The target was the CHRD domain-containing protein from Gluconobacter.

Target sequence: MRSGLLLTALAVGFATTALPASAETIHLFGAFKTEHGATSPIKGSASAMLDTTKDTLSYRYEDNGLSGPVTAAHLHGPAEGGQDAGVIAPIQGPYTTHQKGTLHLTADQVKDVQAGKTYINLHTEKYPDGEARAQLTTELTGHKHHGTD

Starting binder sequence: SEYEEARRALEALPDPADRVRAFRRFLRENAGRLGELLEIIENQYAYYERALAAGDLEEAEEYAEWLAEPALGFLGAETDRVRRERERRGERRR

Predicted structure:
């Protein structure tokens, strides 16, 4: 009985460290609700895509049941739902019952969007300070609710 | 996961309107936790249906395409989140 064969395993030394430093597209949604004492039968909603590499917010919204034509629209933040905040950016007209566009944000404003602290609001002649808003949040996408982890 | 299965089912459908209809079915099956999102998507889908009823096929296609992209994005993001959560809990440790 003689000689085992020694097999030398060559260690291949490359593990790929695979934490990608890639862009994240974050999807946000919100339903329009009345603001500033309006009682109009508002229907409509917004959806948006935040690109954290380009610092852009691409949005689309539909509205129905306002007291009259939209005279101005803005993205606002930072605020929780039901609180007012300053203008982040105007939404350009002309306004229709559906609207789309892309806004360029600062890094701090991107953080405000990610935190769900921004909203789109719609102004009318009857409500020059705003008639309806859609708070943009990821909470409608199955993430945890407020007050949990 | 259910999100991964839903994502694959949508990806297999070439027509954006069919993808949105499948996404709405997924949301209805999960309305206990996704009911607010379901309400938003149903409202937006109604605009697609109104465009079809008006004979505005370009507008209807635009609505369907716009809705299908975030539907796939949502399912993809949730698939990745669930996978990362399982990895953190040690089901596939590094």
């Amino acid at each position: 009985m003689r000689s085992g064969l020694l097999l030398t395993a060559l260690a291949v030394g490359f593990a790929t460290t695979a934490l990608p430093a890639s862009a994240e597209t974050i999807h946000l949604f919100g339903a329009f609700k009345t603001e500033h004492g309006a009682t109009s039968p508002i229907k409509g909603s917004a959806s948006a895509m935040l690109d954290t590499t380009k610092d852009t917010l691409s949005y689309r919204y539909e509205d129905n049941g306002l007291s009259g034509p939209v005279t101005a629209a803005h993205l606002h933040g930072p605020a929780e739902g039901g609180q007012d905040a300053g203008v982040i950016a105007p939404i350009q007209g002309p306004y229709t019952t559906h609207q789309k566009g892309t806004l360029h944000l600062t890094a701090d404003q991107v953080k405000d969007v990610q935190a769900g602290k921004t909203y789109i609001n719609l102004h009318t002649e009857k409500y020059p300070d705003g008639e309806a808003r859609a708070q943009l949040t990821t909470e409608l996408t199955g993430h945890k609710h407020h007050g949990t982890d | 996961s259910e999100y991964e299965e839903a994502r694959r089912a949508l990806e297999a459908l070439p027509d954006p309107a069919d993808r949105v209809r499948a996404f709405r079915r997924f949301l209805r099956e999960n309305a206990g936790r996704l009911g607010e999102l379901l309400e938003i998507i149903e409202n937006q889908y109604a605009y697609y249906e109104r465009a079809l009823a008006a004979g505005d096929l370009e507008e209807a296609e635009e609505y369907a395409e716009w809705l299908a992209e975030p539907a796939l994005g949502f399912l993809g993001a949730e698939t990745d989140r669930v996978r990362r959560e399982r990895e953190r809990r040690g089901e596939r440790r590094r």

All structures and binding effects described here came from computation, and none was measured.

The first step made the swap Q44→E in the binder, and the variant's affinity was estimated to be lower than that of the starting design, which served as the template. Q44, in the binder's second helix, had formed a hydrogen bond with S45 on a target strand. The variant could not be placed reliably on the target. Glutamate keeps the shape of glutamine but adds a charge and cannot donate a hydrogen bond, so this site may have needed a neutral amide.

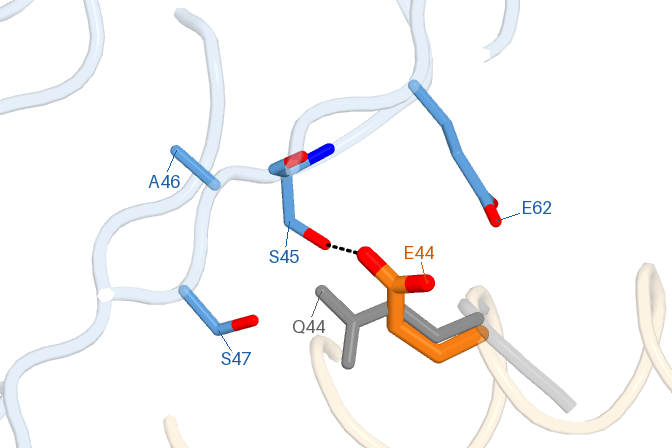
Q44→E near target S45, S47 and E62, with the old side chain in gray, the new one in orange and the target's residues in blue. Each close-up shows one of several predicted models, with close polar atoms joined by dashes; the description keeps to bonds found in a majority of the models.

The binder was next changed by I40→Y + E69→R, and a large impairment of binding was predicted. I40, in the second helix, had rested against target F29, and E69, in the third, against target M49. No dependable complex emerged. Tyrosine may have been too bulky for the space beside F29, but the charge reversal at position 69 could equally have been responsible.

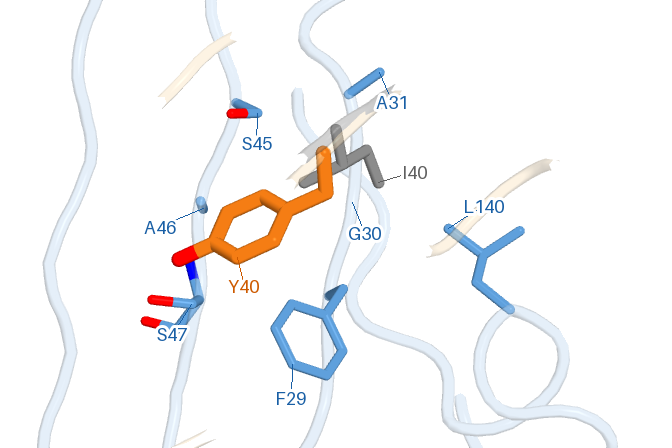
I40→Y, overlaid on the template's pose, among target F29, G30, A31 and S45.

Given L37→I + E69→I, the variant was expected to fall far short of the template. L37, in the second helix, had lain against target F29 and L140, while E69 had met target M49. The variant's position on the target was uncertain. Both new side chains were hydrophobic, as these partners were, so the difficulty may have been one of shape: isoleucine branches close to the backbone and packs differently from either original residue.

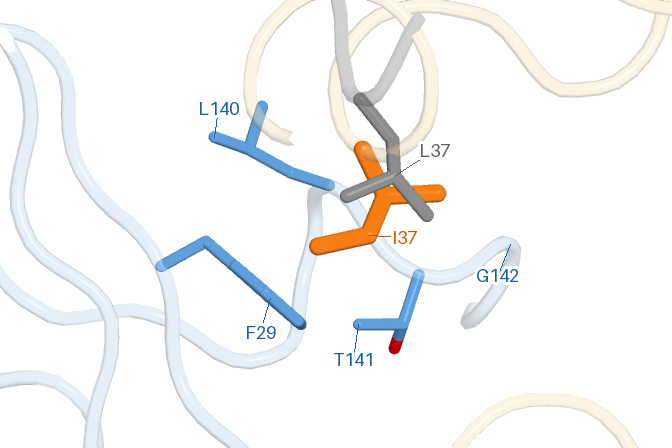
L37→I, superimposed on the template's pose, beside target F29, L140 and T141.

When E59→Y + E62→L was introduced, modelled binding weakened greatly. Both glutamates sat in the binder's third helix, where E59 had packed against and hydrogen-bonded to target H98, and E62 had formed a salt bridge with target K100. No reliable arrangement was found for the variant. The loss of acidic groups facing a basic part of the target was a plausible cause, although the two swaps could not be separated.

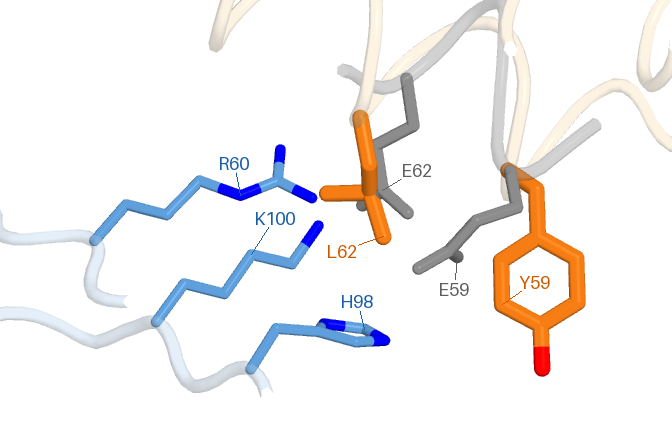
E59→Y + E62→L, laid onto the template's pose, with target R60, H98 and K100.

The E59→S + W66→H variant, set against the template, was predicted to be a much weaker binder. W66, in the third helix, had spread across target M49, Y59 and R60 while hydrogen-bonding to target S47. Histidine offers a much smaller ring, and serine has less reach than the glutamate that had met target H98. Either loss might explain why the complex could no longer be modelled with confidence.

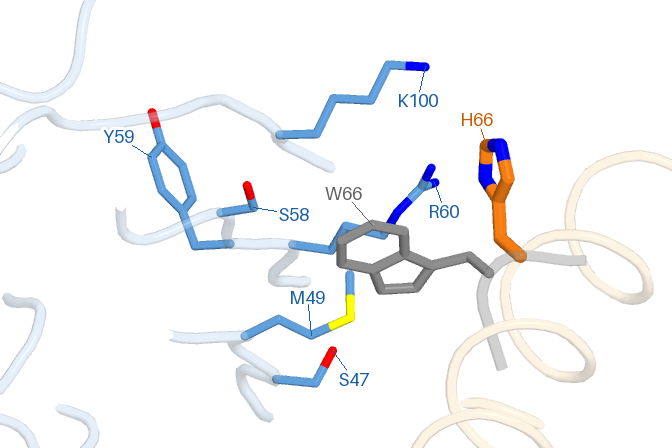
W66→H among target S47, M49, Y59 and R60.

The affinity of the E59→Q + E78→N variant was estimated to be lower than the template's. Binder E59 had bonded to target H98, whereas E78, farther along the third helix, had only grazed target T141. The variant's binding geometry was unresolved. Each swap replaced an acid with a neutral amide, which hinted that negative charge was useful on this helix without showing at which position.

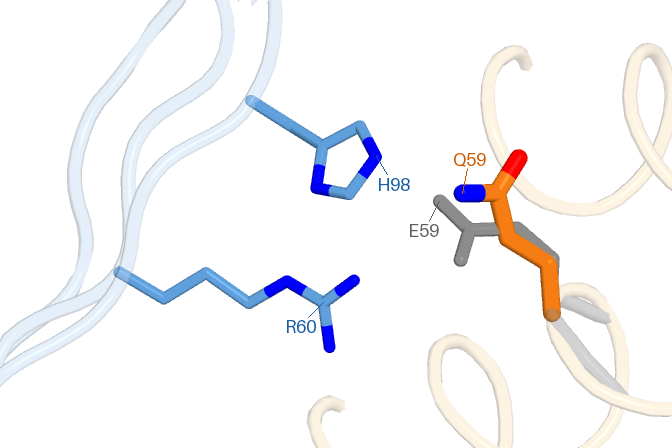
E59→Q, overlaid on the template's pose, next to target R60 and H98.

The following step changed the binder by Y63→P alone, and the predicted result was severe impairment. Y63, in the third helix, had packed against R60, E62 and H98 of the target, and no credible pose was obtained without it. Proline removed the aromatic ring and also the backbone NH needed for helical hydrogen bonding, so it probably disturbed both the contact and the helix supporting it.

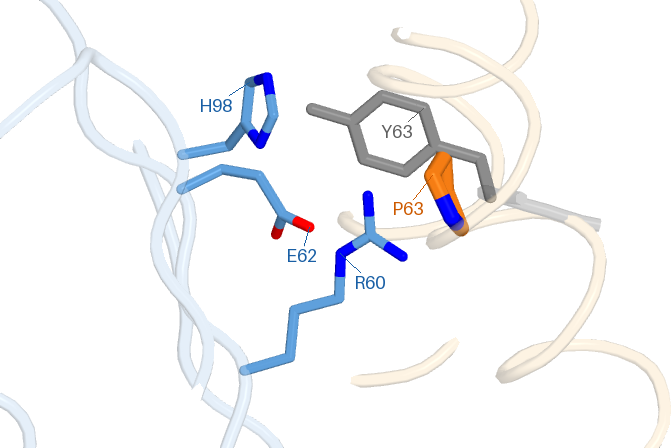
Y63→P, superimposed on the template's pose, facing target R60, E62 and H98.

Given I40→V, the variant was expected to roughly equal the template in binding. V40 kept the contact with target F29 and also touched target S45. Elsewhere, binder Y47 gained a contact with target H98, while binder Y63 lost its own and binder E59 lost its hydrogen bond to that histidine. A slightly smaller aliphatic residue thus seemed to be tolerated at position 40, but it brought no clear advantage and was not kept.

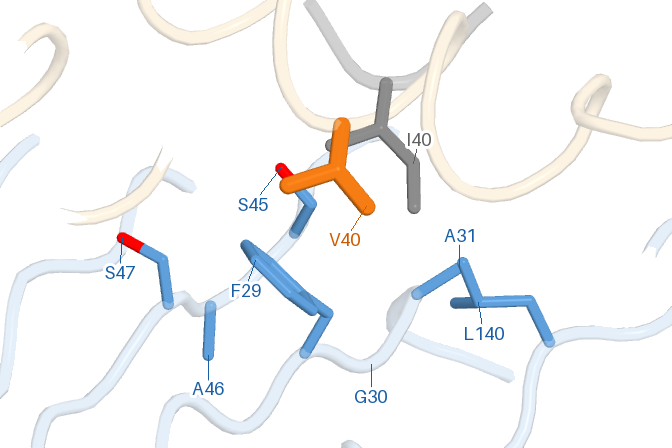
I40→V beside target F29, G30, A31 and S45.

With Y47→R + G90→L introduced, binding was predicted to weaken. Y47, in the second helix, had leaned on target E62, whereas G90 lay in a binder loop with no lasting contact. Arginine might in principle have paired with the target's glutamate, but the variant could not be positioned with any certainty. The cost may have come from losing the ring, from restricting the loop, or from both.

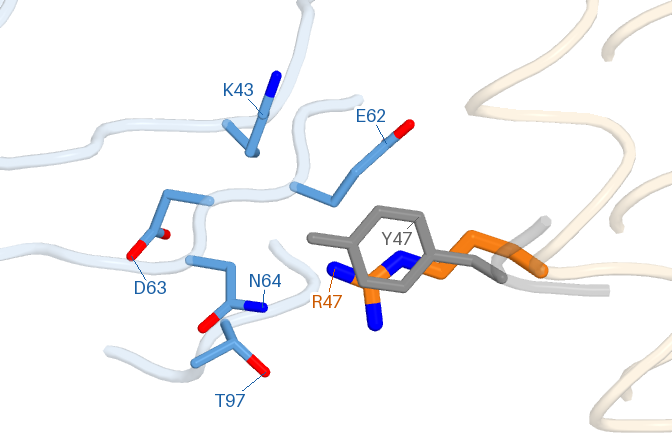
Y47→R near target K43, E62, D63 and N64.

Set against the template, the N43→D + L52→R variant was a far stronger predicted binder. Both positions lay in the second helix. N43 had only brushed target G44 and S45, whereas D43 hydrogen-bonded to S45, although it also placed a negative charge close to target E62. Position 52 made no stable contact with the target before or after. Binder R50 gained a salt bridge with target E62, binder Y47 gained packing on target H98, and binder E59 lost its hydrogen bond to H98.

The new polar contacts may have outweighed the repulsion between the acids, and arginine may have suited position 52 better than leucine did. Neither swap was tested alone, so the gain belonged to the pair. This variant became the template.

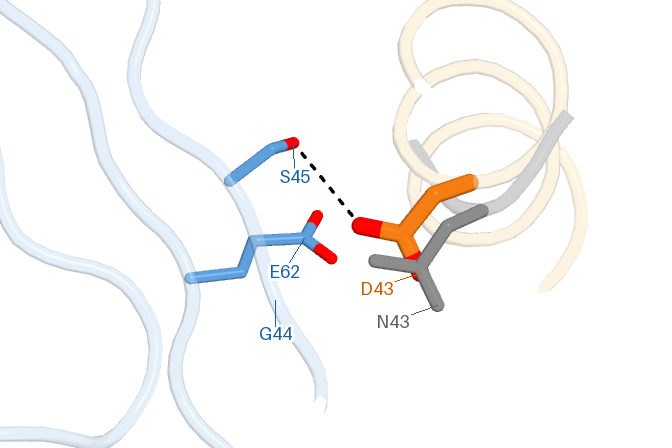
N43→D with target G44, S45 and E62.

The next step made Y47→R by itself, and affinity was estimated to be far lower than that of the new template. Y47 had packed on both E62 and H98 of the target. R47 stayed against E62 and formed a salt bridge with it, but no longer touched H98. The pose shifted, and binder E59 lost the salt bridges it had made in this template with target R60 and K100. The added ion pair apparently could not compensate for the lost aromatic packing and the disruption elsewhere.

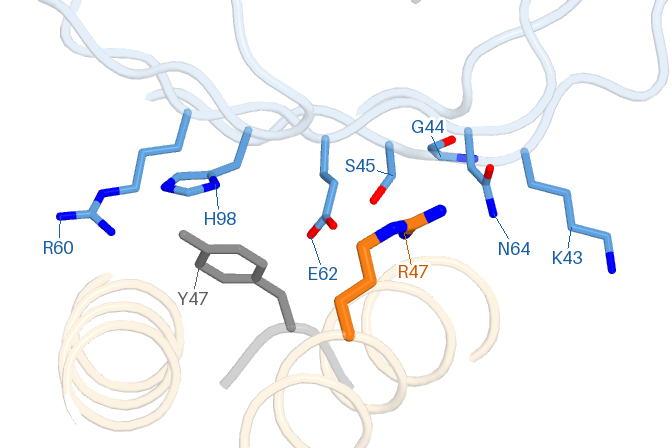
Y47→R among target R60, E62, N64 and H98.

The binder was then changed by E36→Q + F74→M, with impaired binding as the computed outcome. E36, in the second helix, had touched target L140, and F74, in the third, had covered target L140 and T141. Q36 made no persistent contact, and M74 merely skimmed target H27. Binder L34 picked up a contact with T141, but the combined withdrawal from this target loop probably cost more than that restored.

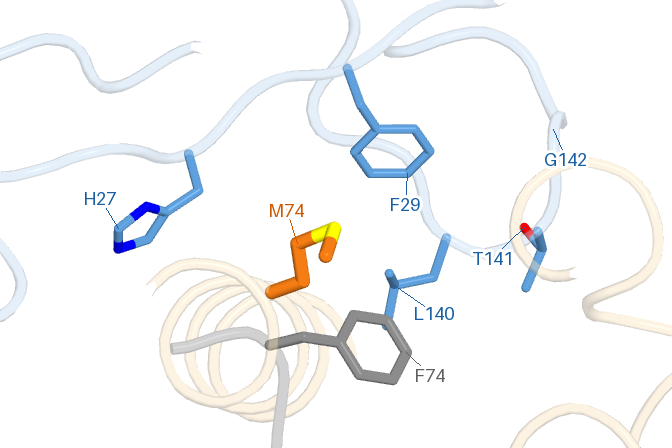
F74→M near target H27, F29, L140 and T141.

Given E36→D + Y47→F, the variant was expected to fall short of the template. The shorter D36 left target L140 and made only glancing contact with target T141 and G142. F47 remained on target E62 and H98 and also reached target Y61. The pose moved, and binder Y63 gained a hydrogen bond to H98, while binder E59 lost its salt bridge to target R60 and binder F74 came away from L140. Poorer coverage of L140 may have contributed, but the swaps' separate effects were unresolved here.

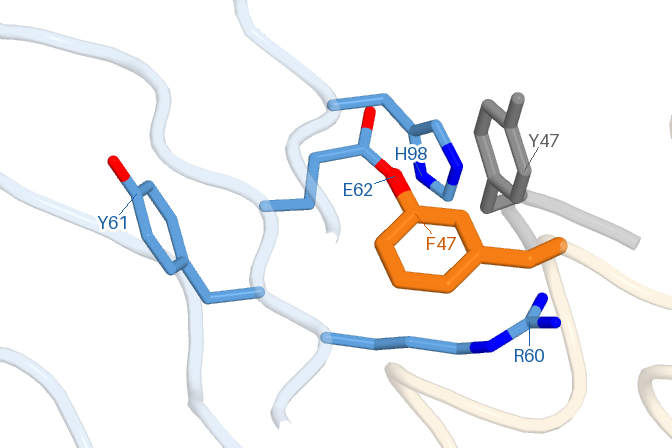
Y47→F against target R60, Y61, E62 and H98.

When E36→Q + E69→D was introduced, predicted binding weakened sharply. In the template, E36 had met target L140, and E69 had lain against target H27 and M49. The variant yielded no trustworthy pose. Aspartate preserved the charge at position 69 but shortened the side chain, so reach may have mattered there. Every replacement of E69 had accompanied a large loss, although always together with another swap.

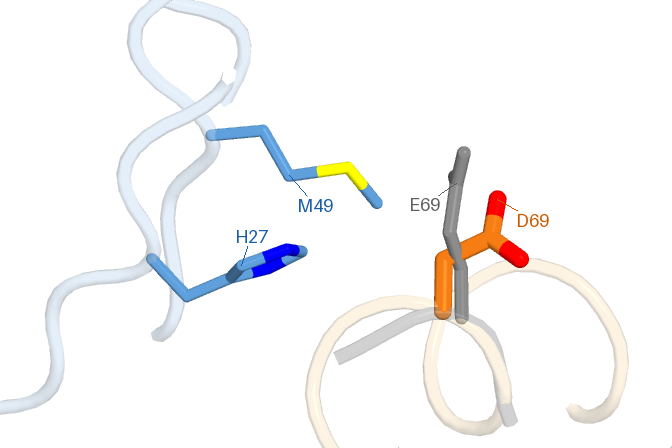
E69→D beside target H27 and M49.

The L37→R variant, compared with the template, was modelled as a much weaker binder. L37 had joined target F29, on a strand, and target L140, in a loop, in a hydrophobic cluster. With arginine there, the binder's placement became uncertain. Burying a long, charged side chain between these nonpolar residues would be costly. Taken with the earlier variant containing isoleucine, this suggested that the site favored hydrophobicity and possibly leucine's particular shape.

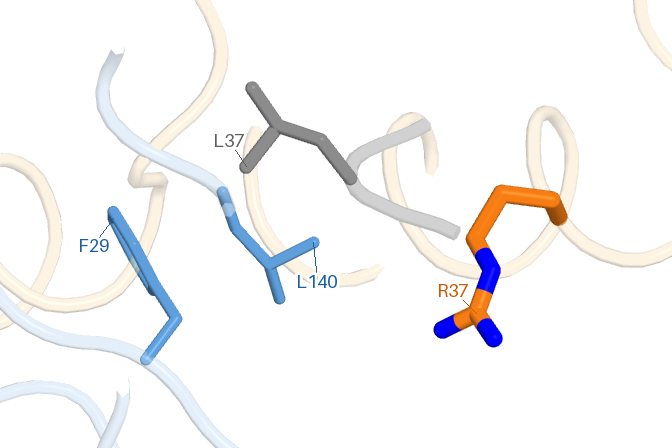
L37→R, laid onto the template's pose, next to target F29 and L140.

The affinity of the variant carrying only Y47→F was estimated to be lower than the template's. F47 packed on target E62 and H98 just as tyrosine had, and binder Q44 even gained a hydrogen bond to the backbone of target S45. The contacts therefore did not explain the loss. Tyrosine's hydroxyl may simply have suited these polar surroundings, and this swap could also have accounted for the decline seen with E36→D + Y47→F.

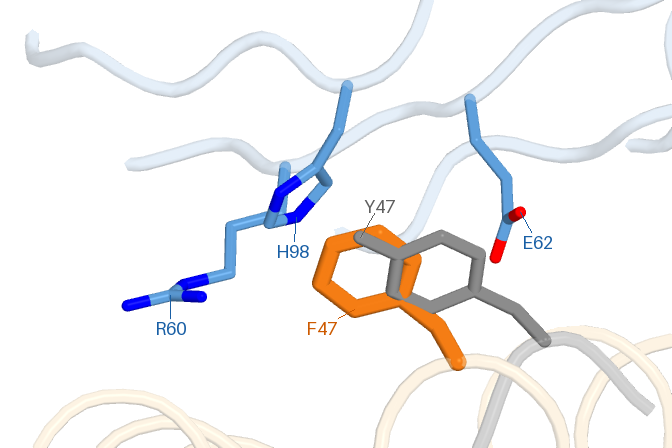
Y47→F alongside target R60, E62 and H98.

The binder was changed by P70→Q, and a large enhancement of binding was predicted. P70, in the third helix, had rested on target H27 and F29. Q70 hydrogen-bonded to H27 and to the backbone of target A48, and packed against target F29, S47 and M49. The pose shifted, and the binder gave up the contacts of I41 with F29, E69 with H27, and F74 with target L140. Glutamine probably succeeded because it could reach polar groups on the target's strands with an amide that both donates and accepts hydrogen bonds. Removing a proline may also have made the helix more regular. The swap was kept.

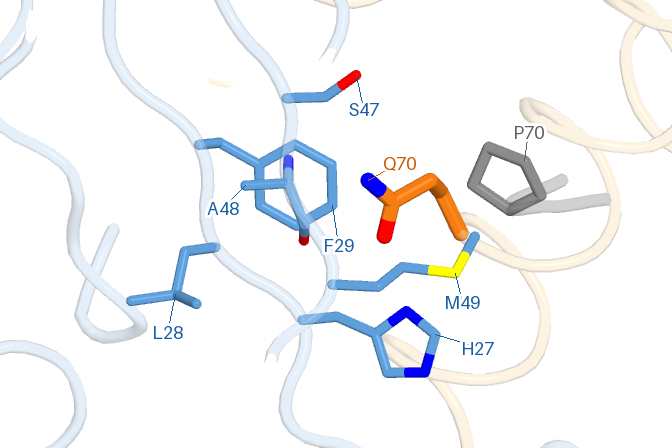
P70→Q among target H27, F29, S47, A48 and M49.

This variant, carrying N43→D + L52→R + P70→Q, was the best design overall. Its interface was modelled with confidence, and its predicted binding was far stronger than that of the starting design.

Final binder sequence: SEYEEARRALEALPDPADRVRAFRRFLRENAGRLGELLEIIEDQYAYYERARAAGDLEEAEEYAEWLAEQALGFLGAETDRVRRERERRGERRR

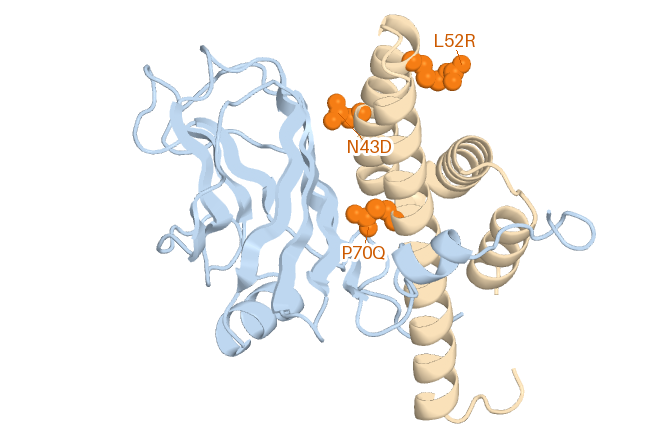
The whole final complex, with the target in pale blue, the binder in pale orange and the side chains that differ from the start as orange spheres.

Overall, the predictions favored a binder that laid two helices across the target's strands and matched their mixed chemistry. Around target F29 and L140, they favored hydrophobic residues: leucine at binder position 37, isoleucine or valine at 40, and tentatively phenylalanine at 74. Along target S45 to A48, they favored hydrogen-bonding side chains, namely glutamine at 44 and 70, and aspartate at 43 as tested with arginine at 52. Binder Y47, Y63 and W66 supplied broad aromatic surfaces over the region spanning target M49, R60, E62 and H98. Binder E59 and E62 complemented target R60 and K100, and binder R50 paired with target E62.

The predictions most clearly disfavored arginine at binder position 37, glutamate at 44, arginine or phenylalanine at 47, and proline at 63 or 70. On the weaker evidence of paired swaps, they also argued against enlarging I40, shrinking W66, or replacing the glutamates at 36, 59, 62 and 69.